Side-chain changes in a minibinder against a helix-turn-helix protein

The target was a helix-turn-helix domain-containing protein from Mesomycoplasma hyorhinis, possibly just one domain of it. Its site combined hydrophobic helix and loop surfaces with polar side chains and several positively charged ones. The structures were modeled, not measured, so every effect on binding should be read as a prediction.

Target sequence: MKYSLEFKLECVKKYKKGIEIKKPDFAKTSQKNFLNQVNFWEKIYDKLGVEGLKKKPRNKKWTINQRLNIVKRFLAVEPIVKISLENNLNPSQISFWAKKYLESGISGLELNKGRPIMK

Starting binder, 94 residues: QEEEEELLEEFLEFKQNNKDKMRKLFRRFIRMKEYEENEDEDESFFFEEDDVEFSEEEAESLQEEYFKEHPEKYEEYARMVLRVFKDYLEDQKQ

The two are predicted to dock like this:
Amino acid sequence: MKYSLEFKLECVKKYKKGIEIKKPDFAKTSQKNFLNQVNFWEKIYDKLGVEGLKKKPRNKKWTINQRLNIVKRFLAVEPIVKISLENNLNPSQISFWAKKYLESGISGLELNKGRPIMK
Amino acid sequence: QEEEEELLEEFLEFKQNNKDKMRKLFRRFIRMKEYEENEDEDESFFFEEDDVEFSEEEAESLQEEYFKEHPEKYEEYARMVLRVFKDYLEDQKQ
């Protein structure tokens, strides 16, 4: 599920003013988790401005070592917001890499395009 | 045999000395499952719990209840913990 840039900016604006924000009907997440999402958008906005809220390129290349470093920080229980903001990387992507690493070790991090490593 | 016993002792000592990390690791495992359930790219997000304070007994009870309900996920969690321990040992060599 994707949110438009304009919607994210409006949510951040309301959040900063303490105005109530209702999750959209199409959102699968809970109201509480949606507000956590808005709080995260505010942190992105404060650190990276509007550019941080824009959709990130799918084709950005991450080296295996970059992925491994990020995954090891995640597994060391560093705050996921910190890792995400420092790398301009969605927490779901970090979690996905961690899952692949736990399944297949460093080989699980070699996936740039196409199928996952079997087994 | 001595090697296996010594490694087990190190693992138990690691968990004892890192109880706060172990509690956080379990929560991180739960969040990974939540992200898997919400596979849409930009929809799902969860922050770290800010002010949740659990006693050691409460945290252990929550973990026990979870794996009682989801026994098939325990092996996956155990691999996560063992991977964290292995990385800890590698860091100690430096």

The binder met the target with its second and fourth helices and an acidic, phenylalanine-rich loop. Every change was made in the binder, and each candidate was compared with the parent sequence, the best design up to that point.

Following p.Glu43Leu and p.Arg83Glu, predicted affinity decreased relative to the parent sequence. Glu43 had rested against target Met1, whereas leucine found no lasting partner. Glu83 formed a salt bridge with target Lys72 and a hydrogen bond with Tyr101, but gave up the arginine's packing against Leu102. The binder also shifted, so new polar bonds alone did not ensure a better fit.

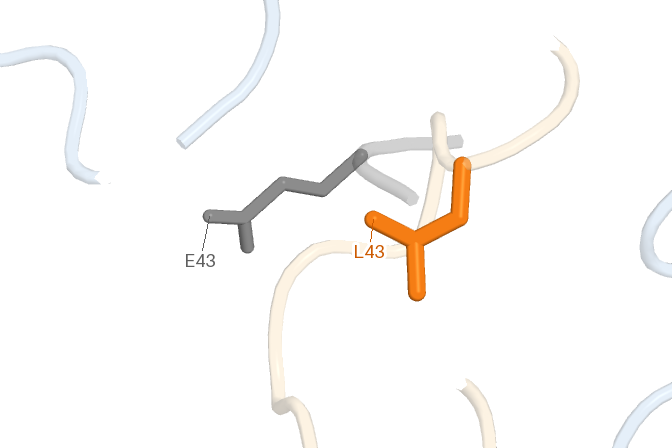
The p.Glu43Leu change, old binder overlaid on the new pose, with the old side chain gray and the new one orange; target residues, blue in close-ups, are too distant to appear. These views use one predicted model apiece and draw its polar contacts as dashes; the text counts only contacts that most of the models share.

After p.Glu36Arg and p.Asp42Arg, the binder was expected to bind much more loosely. Glu36, in the second helix, had paired with target Lys99, and arginine put like charges together there. In the loop, Arg42 traded a hydrogen bond to target Asn90 for one to the Lys56 backbone. Repulsion plausibly contributed to the altered pose.

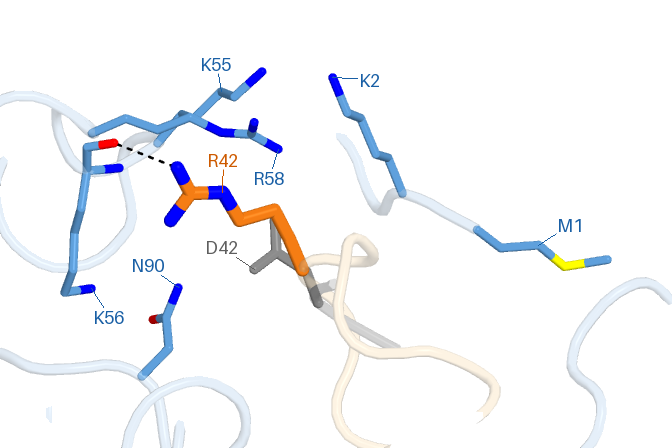
The p.Asp42Arg change with target Lys2, Lys56, Arg58 and Asn90.

There was reason to expect that p.Glu48Asp and p.Met80Tyr left binding about the same. The shorter Asp48 lost a hydrogen bond to the backbone of target Ile80. Tyr80, in the fourth helix, kept methionine's packing against target Leu75 and Leu102 and added a hydrogen bond to the Leu75 backbone. The effects may have canceled, and neither change was kept.

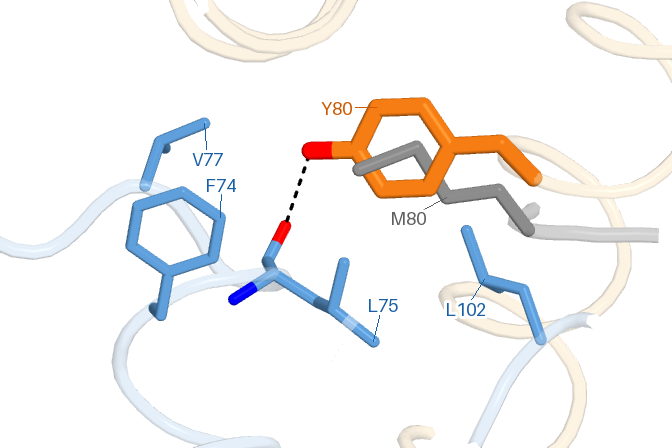
The p.Met80Tyr change with target Phe74, Leu75, Val77 and Leu102.

For predicted binding, p.Lys21Phe and p.Arg28Lys, both in the second helix, were beneficial. Phe21 covered target Ala76 and Val77 as lysine had, but a nonpolar ring probably suited them better. Lys28 still lay against target Phe74 and Val77 and bonded to the Glu78 backbone, losing the hydrogen bond to Phe74. Binder Glu39 also gained a salt bridge with target Lys99. Neither change could be credited alone, and both entered the parent sequence.

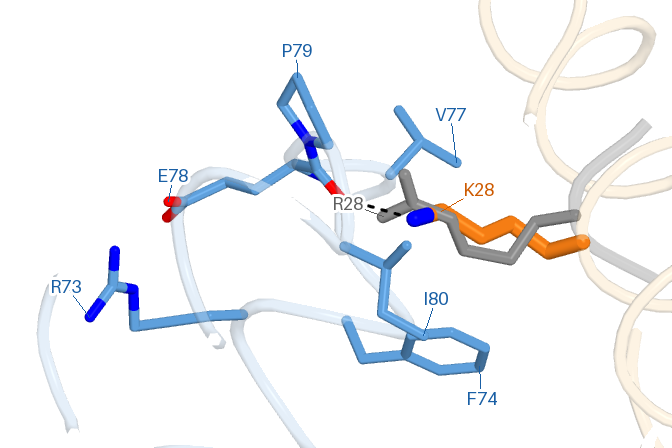
The p.Arg28Lys change with target Phe74, Val77 and Glu78.

As I read the models, p.Lys28Arg with p.Glu43Lys was a predicted loss for binding. Arginine restored the hydrogen bond to the backbone of target Phe74. However, Glu43 had by now formed a salt bridge with target Lys8, which lysine could not replace. The pose moved and loop bonds to target Asn90 and Ser92 disappeared, making the charge reversal a plausible cause.

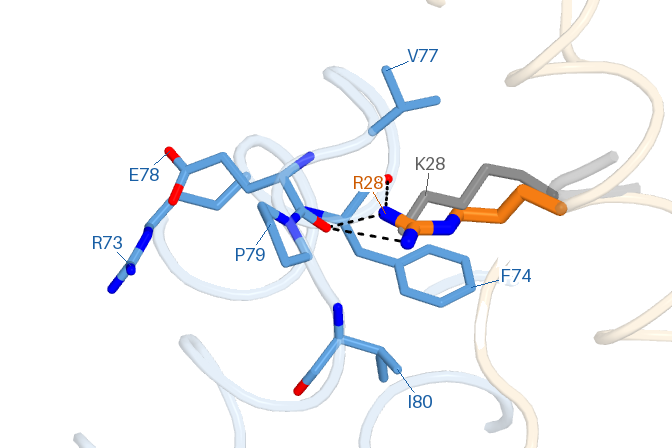
The p.Lys28Arg change with target Phe74, Val77 and Glu78.

With p.Glu48Ser and p.Lys68Glu, computed affinity fell below that of the parent sequence. Glu48 had packed against target Ile80 and bonded to its backbone, while the smaller serine lay against Asn36 in a shifted pose. Binder position 68, in the third helix, made no lasting contact either way, which pointed toward the lost reach at position 48.

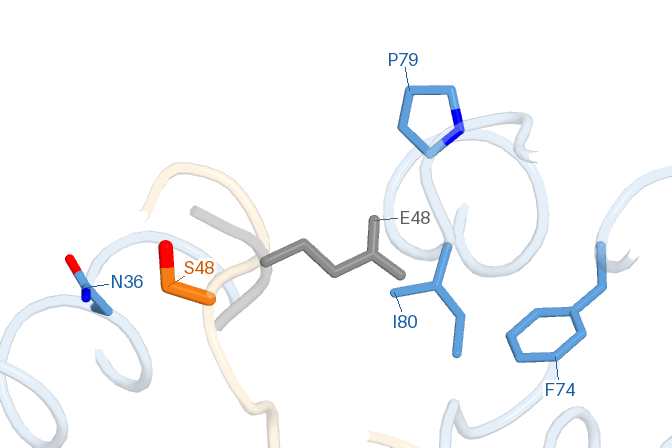
The p.Glu48Ser change with target Asn36, Pro79 and Ile80.

Once p.Tyr35Asn and p.Phe47Leu were introduced, the binder was predicted to hold on far less tightly. The ring of Tyr35, in the second helix, had covered target Pro91, Ser92 and Ser95, but asparagine only grazed the serines. In the loop, Leu47 stayed against target Asn36 yet lost the backbone hydrogen bond to Asn33. Since leucine has the same backbone groups, the ring may have helped position them.

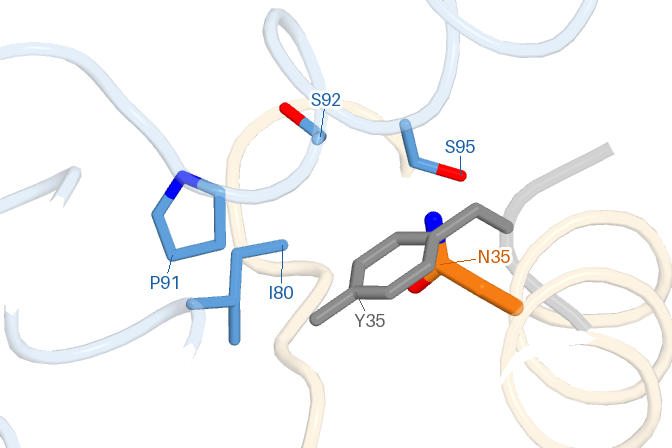
The p.Tyr35Asn change with target Ile80, Pro91, Ser92 and Ser95.

The models predicted that p.Met32Glu and p.Asp40Trp made binding much weaker. Met32 had nestled among target Phe74, Ala98, Lys99 and Leu102, whereas loop residue Asp40 had no regular partner. No reliable complex emerged, so new contacts could not be read. Burying a charge in that largely nonpolar patch would be costly, though the bulky tryptophan may also have interfered.

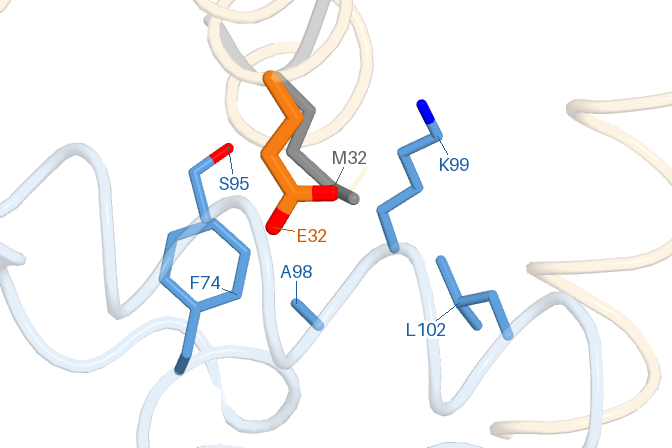
The p.Met32Glu change, overlaid on the earlier pose, with target Phe74, Ala98, Lys99 and Leu102.

For modeled binding, p.Tyr35Phe and p.Glu41Arg were strongly detrimental. Phe35 kept only target Ser92 of tyrosine's partners, and Arg41 lost the contact glutamate had made with target Lys2. The binder moved, parting its Met32 from target Leu102. The missing hydroxyl, the positive charge near a lysine, or both could have been responsible.

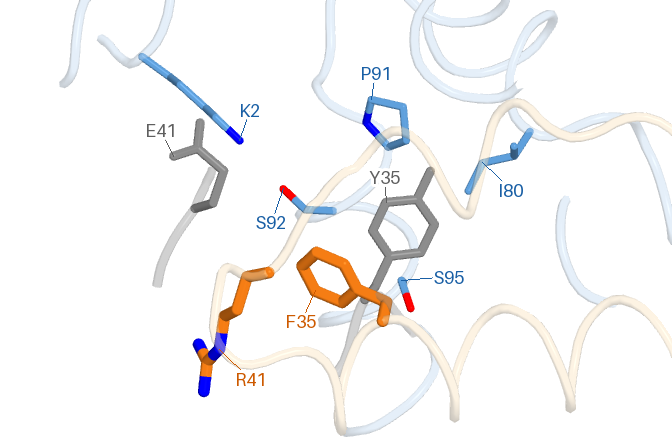
The p.Tyr35Phe and p.Glu41Arg changes with target Lys2, Pro91, Ser92 and Ser95.

I took p.Phe47Leu with p.Glu48Gly to be a predicted loss for binding. Both loop positions had been held by hydrogen bonds, to target Asn33 and Ile80 respectively, and their replacements merely brushed the surface. Glycine may also have loosened the loop, which made new bonds elsewhere as the pose changed.

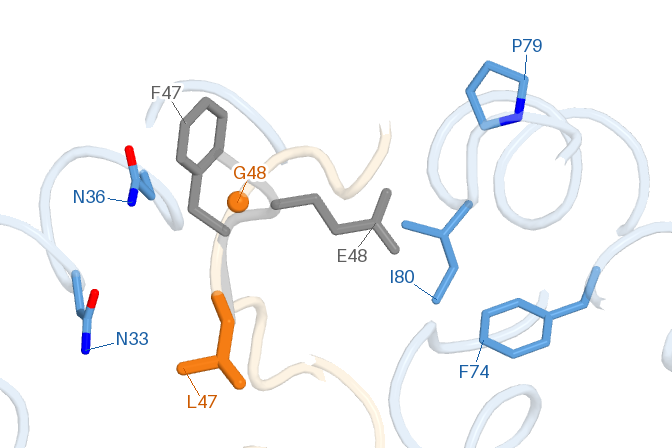
The p.Phe47Leu and p.Glu48Gly changes with target Asn33, Asn36 and Ile80.

Following p.Glu43Gly and p.Phe47Glu, predicted affinity dropped far below that of the parent sequence. Glycine forfeited the salt bridge with target Lys8, and Glu47 kept neither of phenylalanine's partners, target Asn33 and Asn36. The binder shifted, probably because two loop anchors had gone at once.

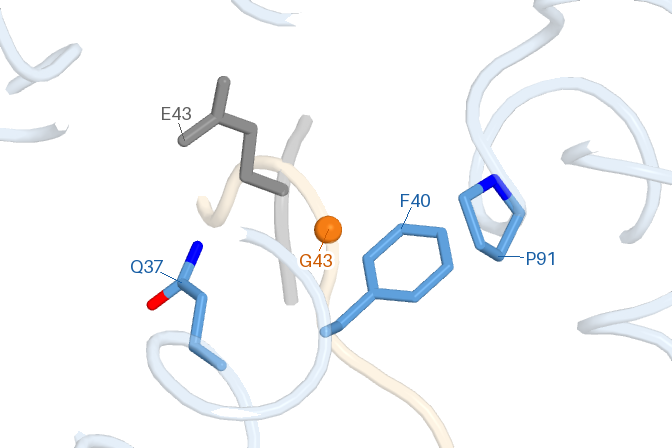
The p.Glu43Gly change, old binder overlaid on the new pose, with target Gln37, Phe40 and Pro91.

After p.Arg83Gln and p.Asp87Phe in the fourth helix, the binder was predicted to bind more tightly. Gln83 preserved the packing against target Tyr101 and Leu102. Asp87 had hardly reached the target, but phenylalanine settled against its Lys72, Leu75 and Tyr101. Binder Asp42 also gained salt bridges with target Lys2 and Arg58. Added nonpolar coverage was an attractive explanation, although the changes were not tested separately. Both joined the parent sequence.

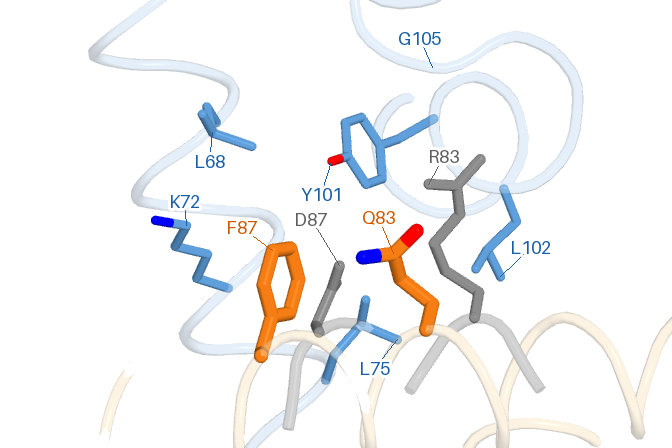
The p.Arg83Gln and p.Asp87Phe changes with target Lys72, Leu75, Tyr101 and Leu102.

There were grounds to expect that p.Tyr35Lys and p.Phe47Leu weakened binding greatly. In this parent, Tyr35 spanned target Ile80, Pro91, Ser92 and Ser95, while lysine just skimmed Ser92. Leu47 touched target Asn36 and Phe40 but lacked the backbone bond to Asn33. The flexible, charged lysine seemed a poor substitute for a broad ring, and the pose moved.

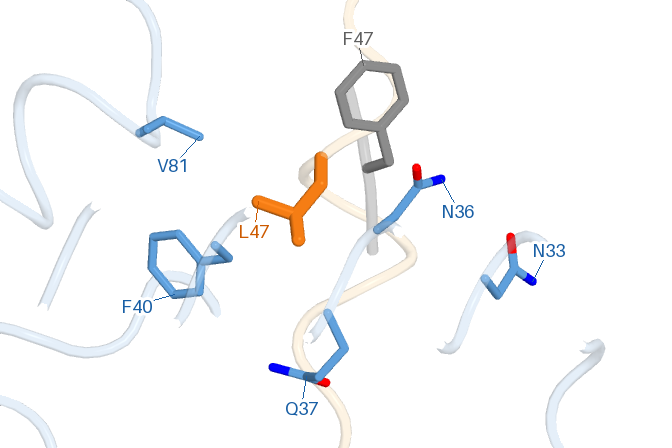
The p.Phe47Leu change with target Asn33, Asn36 and Phe40.

In the prediction, p.Tyr35Lys with p.Phe46Leu was detrimental to binding. Lys35 again left its patch uncovered. Loop residue Phe46 had only brushed target Asn33, but in the shifted pose Leu46 lay on target Ile80, Pro91 and Ser95. This partial replacement of tyrosine, or the retention of binder Phe47, may explain why the loss was smaller than in the preceding candidate.

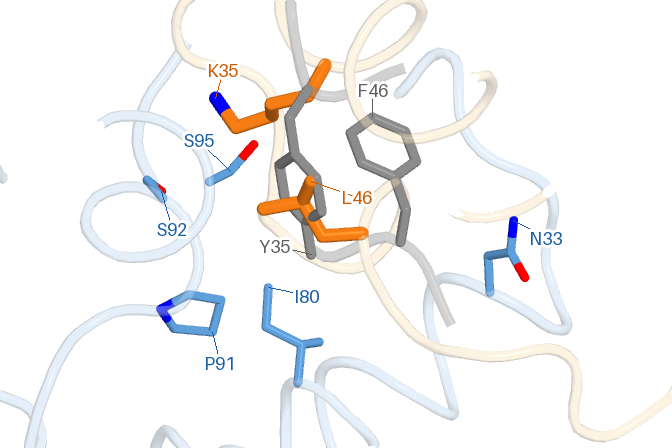
The p.Tyr35Lys and p.Phe46Leu changes with target Ile80, Pro91, Ser92 and Ser95.

To my eye, p.Phe46Leu with p.Ser55Thr was a computed loss for binding. Binder loop position 55 stayed clear of the target before and after. Leu46 again moved onto the patch around target Pro91, while binder Tyr35 lost Pro91 and Ser95, and binder Met32 lost Leu102. Leucine appeared to compete with the tyrosine for the same surface.

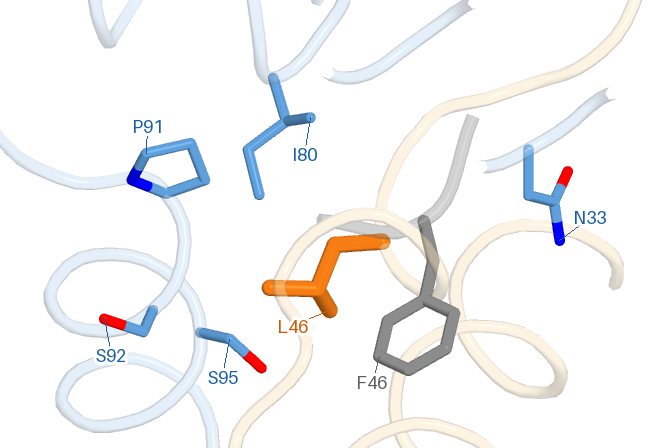
The p.Phe46Leu change with target Asn33, Ile80, Pro91, Ser92 and Ser95.

With p.Asp40Glu and p.Phe47Leu, modeled affinity decreased sharply against the parent sequence. Glu40 reached the target's Lys28, where aspartate had lacked a partner. Leu47 lay against target Asn36, Gln37 and Phe40, but again lost the backbone bond to Asn33. As the binder shifted, its Met32 and Tyr35 both lost packing, which the new contacts apparently could not offset.

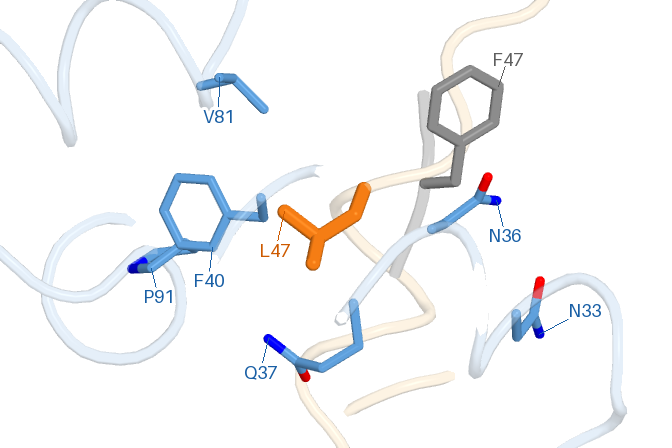
The p.Phe47Leu change with target Asn33, Asn36, Gln37 and Phe40.

The best design carried p.Lys21Phe, p.Arg28Lys, p.Arg83Gln and p.Asp87Phe. It was predicted to bind better than the starting binder, with a confidently modeled interface.

Final sequence: QEEEEELLEEFLEFKQNNKDFMRKLFRKFIRMKEYEENEDEDESFFFEEDDVEFSEEEAESLQEEYFKEHPEKYEEYARMVLQVFKFYLEDQKQ

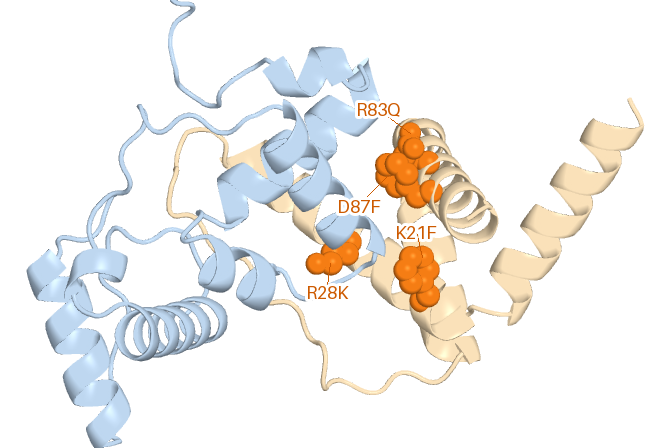
The final complex, with the target pale blue, the binder pale orange and side chains differing from the start as orange spheres.

For this target, the predictions favored broad nonpolar coverage by the binder's helices: Phe21 over target Ala76 and Val77, Met32 between Phe74 and Leu102, Tyr35 over Pro91 and its neighbors, and Met80, Val84 and Phe87 around Leu75. Binder Lys28 and Gln83 supplied polar side chains long enough to pack alongside these.

They also favored acids at binder positions 36, 39, 42 and 43, facing the target's lysines and Arg58. In the loop, binder Phe45 lay against target Asn36 and Phe40, Phe47 bonded through its backbone to Asn33, and the long Glu48 reached Ile80. Because changes came in pairs, individual roles remained inferences. On that basis, the predictions argued against reversing the acidic charges, putting a charge at position 32, replacing Tyr35, Phe46 or Phe47, or cutting Glu48 back to serine or glycine.